# Nanobody variants against hydroxyacylglutathione hydrolase

The target is a eukaryotic hydroxyacylglutathione hydrolase.

Target sequence: MEAVVVPLLSDNYGYLLVDKATREAAAIDPVEPKKVLAAAEENNADIKYVLTTHSHWDHAGGNAEFKRLRPSVTIFGGRGDGADAVDQEVWDDDSLDIGSIKVSVLATPCHTPGHVCYYATAGDDRAVFTGDTLFIGGCGNFNQGTPQMMYDALYTKLGRLPDDTRVYVGHEYTVKNLTFARVVEPDNRAVQEKLAWAEEQRQAGQYTVPSTIGEEKAFNPFMRCHETPVHAYCGTADAVTALATVRERKTAWGRVK

Starting nanobody, numbered sequentially rather than by an antibody scheme: QVQLQESGGGLVQAGGSLRLSCTTSGFTFSRYSMSWFRQAPGEEREFVGAINSDGDDTDYADSVKGRFTISRDNAKNTFYLQMNSLKTEDTAVYYCAAGEGYSEFLYDPDGHEYWGQGTQVTVSS

All structures and changes in binding described here are computed predictions, not measurements.

## Y102→F

In the binder's CDR3, Y102 only grazes target Y173. Removing its hydroxyl is predicted to be harmful, and the starting sequence remains the working design. The variant cannot be placed reliably on the target, so its contacts offer no explanation.

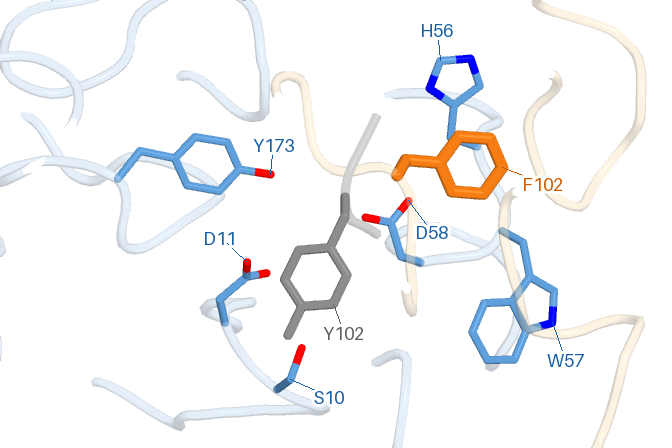
Y102→F near target S10, D11, H56, W57, D58 and Y173, with the old side chain gray, the new one orange and target residues blue. These views use one predicted model apiece and draw its polar contacts as dashes; the text follows the consensus of the predictions, so the two can differ.

## D56→I

The binder's D56, in CDR2, hydrogen-bonds to target Q144. With isoleucine, the modelled interaction gets much stronger, and this variant becomes the working design. I56 rests against Q144, which now hydrogen-bonds to binder D54. Binder Y102 gains contact with target H111 and a hydrogen bond to N141, while binder D57 loses its bond to target N143. The nonpolar side chain may help both loops settle.

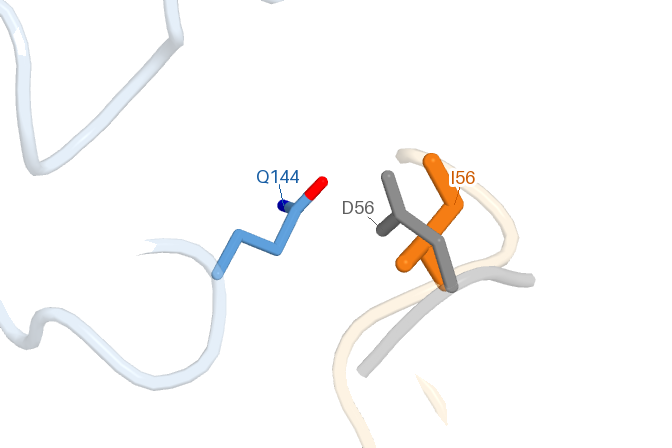
D56→I beside target Q144.

## D54→E

This change lengthens the CDR2 acid that hydrogen-bonds to target Q144. The modelled interaction gets much weaker, so D54 stays. Glutamate finds no lasting partner, binder Y102 loses target H111 and N141, and binder D62 loses its salt bridge to target R255. The extra methylene probably disturbs the wider fit.

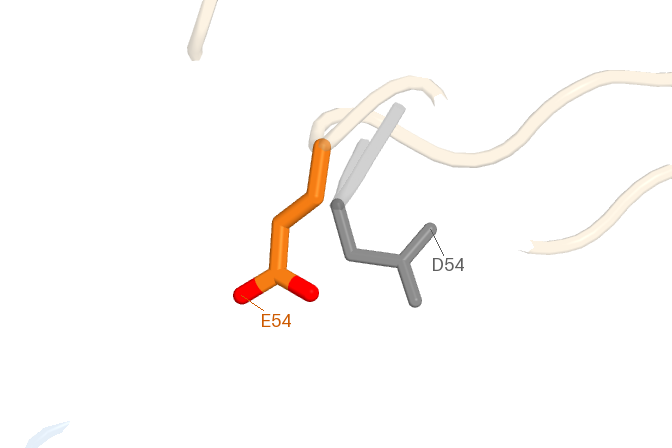
D54→E, with the old binder overlaid on the new pose and no target residue near enough to draw.

## I56→Q

Glutamine replaces the CDR2 isoleucine lying against target Q144. The change is predicted to be very harmful and is dropped. Q56 has no stable contact, and the contacts that binder D54 and Y102 gained with isoleucine disappear. New ones, from binder E104 to target G140 and binder E113 to target S10, apparently cannot compensate.

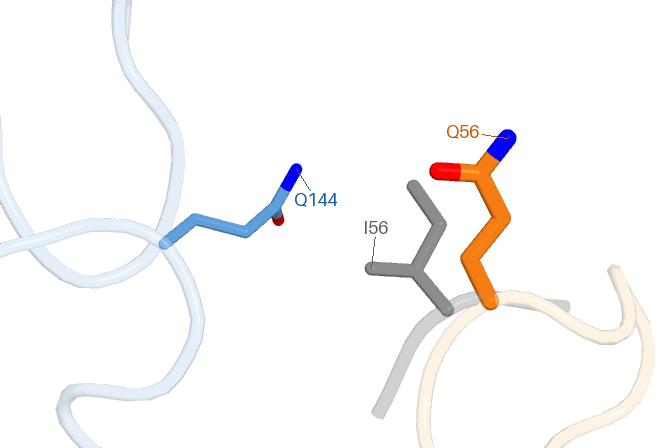
I56→Q beside target Q144.

## G99→R

G99, in CDR3, has no consistent contact with the target. Arginine here is predicted to be helpful and joins the working design. It hydrogen-bonds to target S10 and forms a salt bridge with D11, likely adding an anchor on a loop that glycine cannot reach.

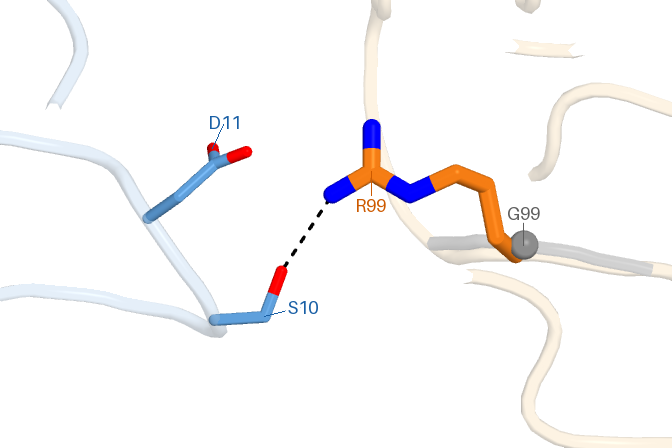
G99→R with target S10 and D11.

## Y107→L

The CDR3 residue Y107 lies against target G254 and R255, both in a helix. Leucine makes the modelled interaction weaker, and tyrosine is retained. L107 touches only G254, suggesting that the broader ring is needed to cover both residues.

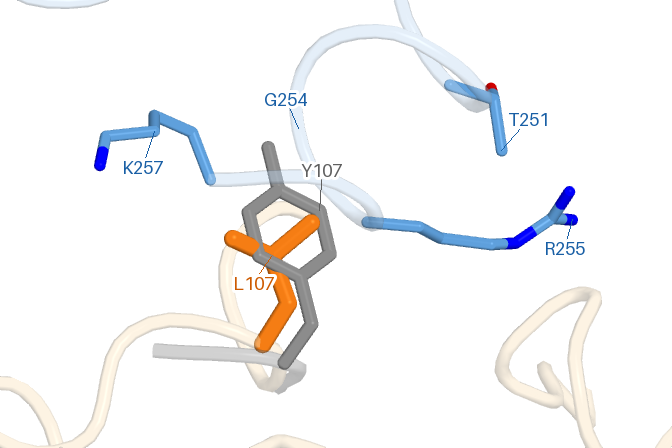
Y107→L near target T251, G254, R255 and K257.

## R31→E

This change reverses the charge of R31, a CDR1 residue that leans on target W57. It is predicted to be harmless but brings no clear gain, so R31 stays. Glutamate keeps the contact and adds a hydrogen bond to W57. The sign of the charge seems to matter little here.

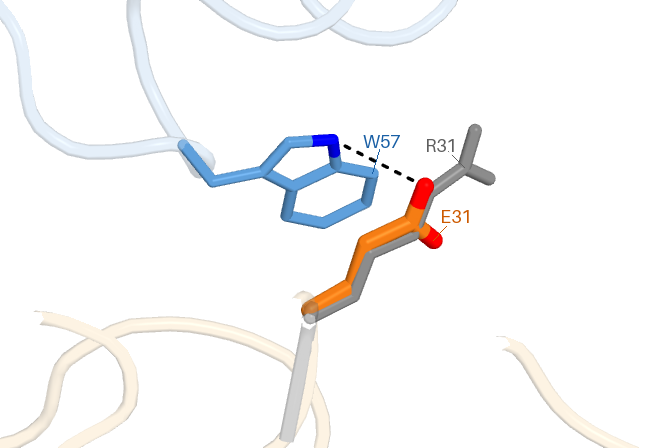
R31→E beside target W57.

## E100→L

E100, in CDR3, also sits against target W57. The modelled interaction gets stronger with leucine, which is carried forward. The partner is still W57, but a hydrocarbon side chain probably suits the indole ring better than a carboxylate, which is costly to shield from water.

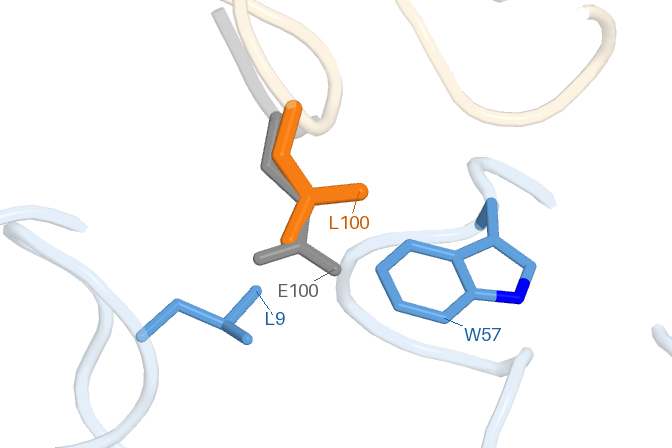
E100→L with target L9 and W57.

## R31→L

Leucine now replaces the CDR1 arginine that touches target W57. This is predicted to be harmful, and the working design keeps R31. L31 still meets W57, so the contacts do not explain the loss. Since glutamate is tolerated, the position may prefer a polar residue.

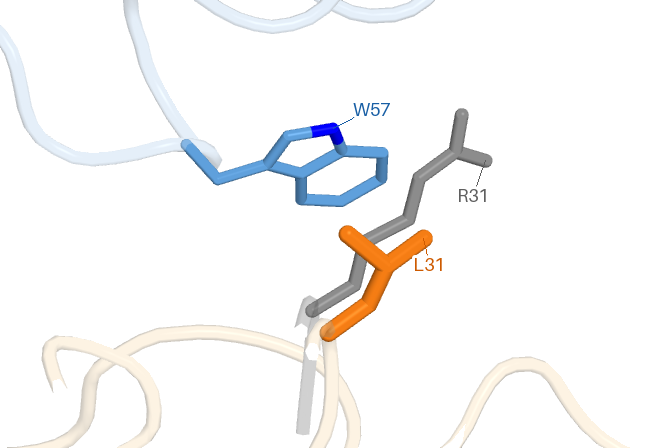
R31→L beside target W57.

## E104→L

In CDR3, E104 forms salt bridges with target R247 and K250, and meets Y173 through packing and a backbone hydrogen bond. With leucine the modelled interaction gets far weaker, so E104 remains. L104 preserves the Y173 contacts and adds target F135 and N141, but this packing apparently cannot replace the charge pairing.

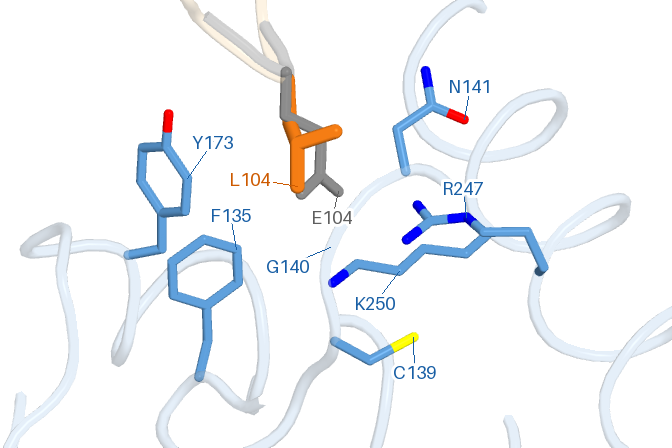
E104→L among target F135, N141, Y173, R247 and K250.

## F105→L

The neighboring CDR3 residue, F105, rests on target Y173 and K176. Leucine is predicted to be harmful and is not adopted. It touches the same residues, and binder E104 even gains contacts with target N141. The loss may reflect how much better a flat ring fits this surface.

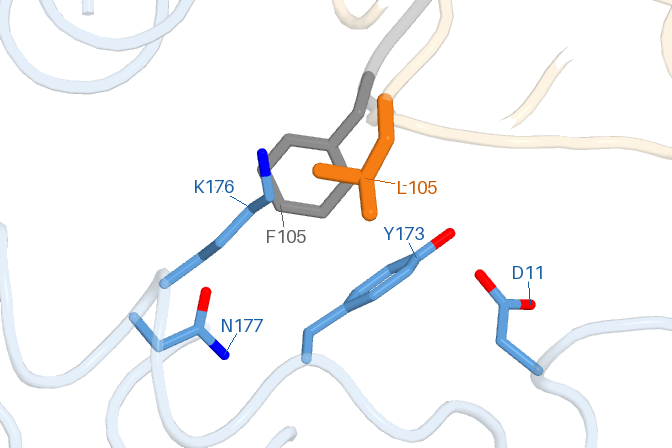
F105→L near target D11, Y173, K176 and N177.

## I56→G

This variant removes the CDR2 side chain that covers target Q144. The modelled interaction gets weaker, and I56 is kept. Glycine makes no persistent contact, so lost packing, perhaps with a looser loop, is the likely cause.

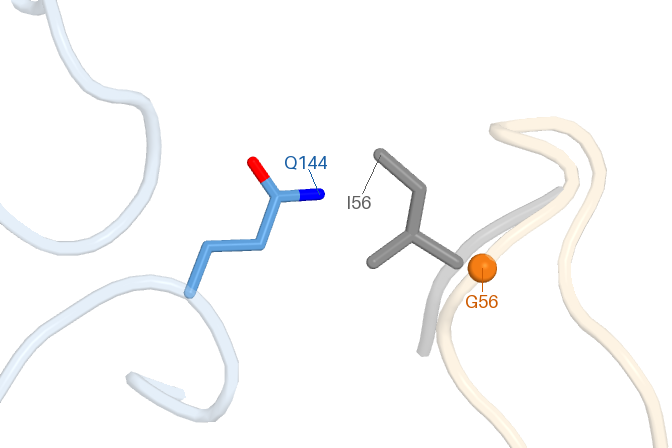
I56→G beside target Q144.

## F105→Q

A polar amide replaces the CDR3 ring that spans target Y173 and K176. The change is predicted to be strongly harmful, leaving F105 in place. Q105 retains only Y173. Binder E104 gains contacts with target G140 and N141 but loses its salt bridge to K250, which may explain why glutamine costs more than leucine.

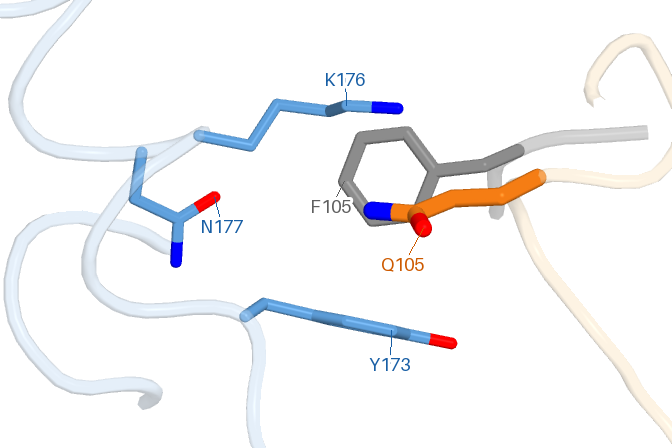
F105→Q with target Y173, K176 and N177.

## I56→D

The starting aspartate returns to CDR2 in place of the isoleucine against target Q144. The modelled interaction gets weaker, so the working design is unchanged. D56 only brushes Q144. Together with glutamine and glycine, this points to a preference for nonpolar bulk.

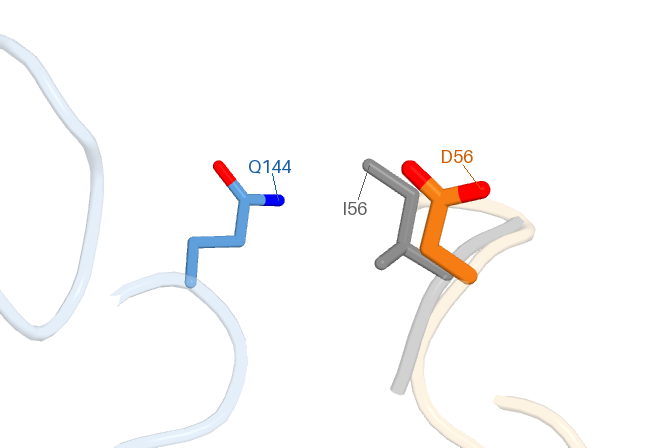
I56→D beside target Q144.

## D57→S

The binder's D57, in CDR2, makes only glancing contact with target N143 and Q144. Serine is predicted to be harmless, without a clear benefit, and is not carried forward. It settles against N143, and the similar outcome suggests that the charge contributes little.

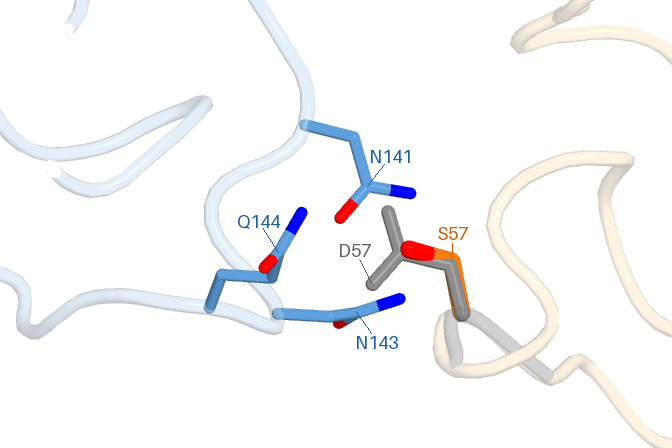
D57→S near target N141, N143 and Q144.

## Y102→F alongside D56→I/G99→R/E100→L

In the working design, CDR3 residue Y102 lies against target H56 and H111, with a hydrogen bond to N141 and a backbone hydrogen bond to D58. Phenylalanine makes the modelled interaction weaker, and tyrosine stays. F102 touches H56, H111 and N141 but forms neither bond, and binder E104 loses its backbone bond to target Y173. Binder D57 gains hydrogen bonds to target N141 and N143, apparently too little to offset the missing hydroxyl.

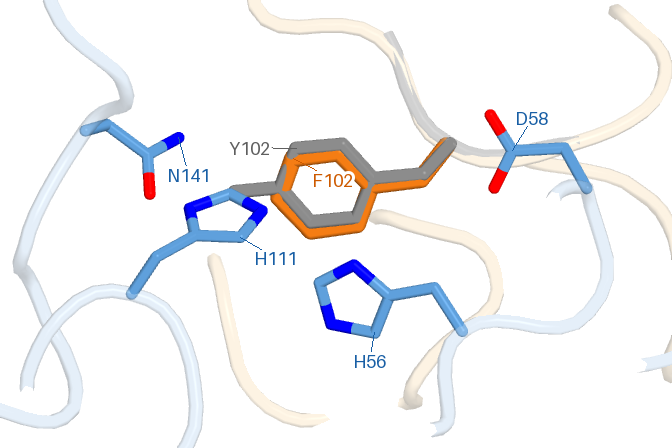
Y102→F among target H56, D58, H111 and N141.

## D56→I/G99→R/E100→L

The best design overall combines these three changes. Its modelled interaction is much stronger than that of the starting nanobody, and its interface is predicted with confidence.

Final sequence: QVQLQESGGGLVQAGGSLRLSCTTSGFTFSRYSMSWFRQAPGEEREFVGAINSDGIDTDYADSVKGRFTISRDNAKNTFYLQMNSLKTEDTAVYYCAARLGYSEFLYDPDGHEYWGQGTQVTVSS

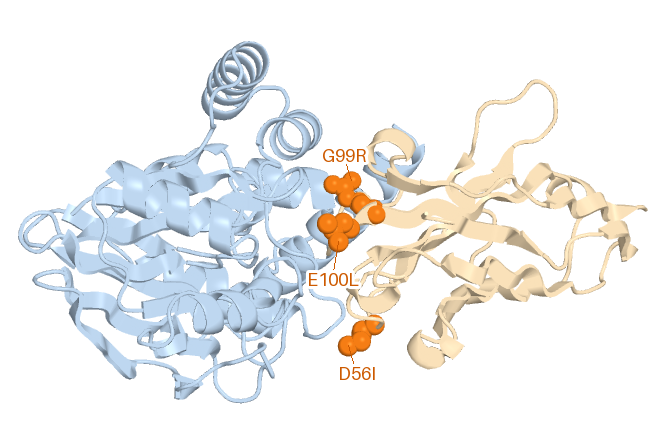
The whole final complex, with the target pale blue, the binder pale orange and the side chains of D56→I/G99→R/E100→L as orange spheres.

For this target, the predictions favor a CDR3 that pairs charges directly: an acid at 104 for target R247 and K250, and arginine at 99 for target D11. Binder D108 also pairs with target K176, and binder D59 and D62 with target R255, although no variant tests these positions.

They also favor nonpolar side chains at binder positions 56 and 100, against target Q144 and W57 respectively, and aromatic rings at 102, 105 and 107. Position 102 does best with tyrosine, which can hydrogen-bond to target N141, and position 54 with the short aspartate, which in the final model bonds to target H56 and Q144.

Binder position 31 tolerates either charge, and 57 accepts serine. The predictions argue against lengthening the binder's D54, replacing its E104 with a hydrophobe, putting glycine or a polar residue at 56, glutamine at 105, or leucine at 31, 105 or 107.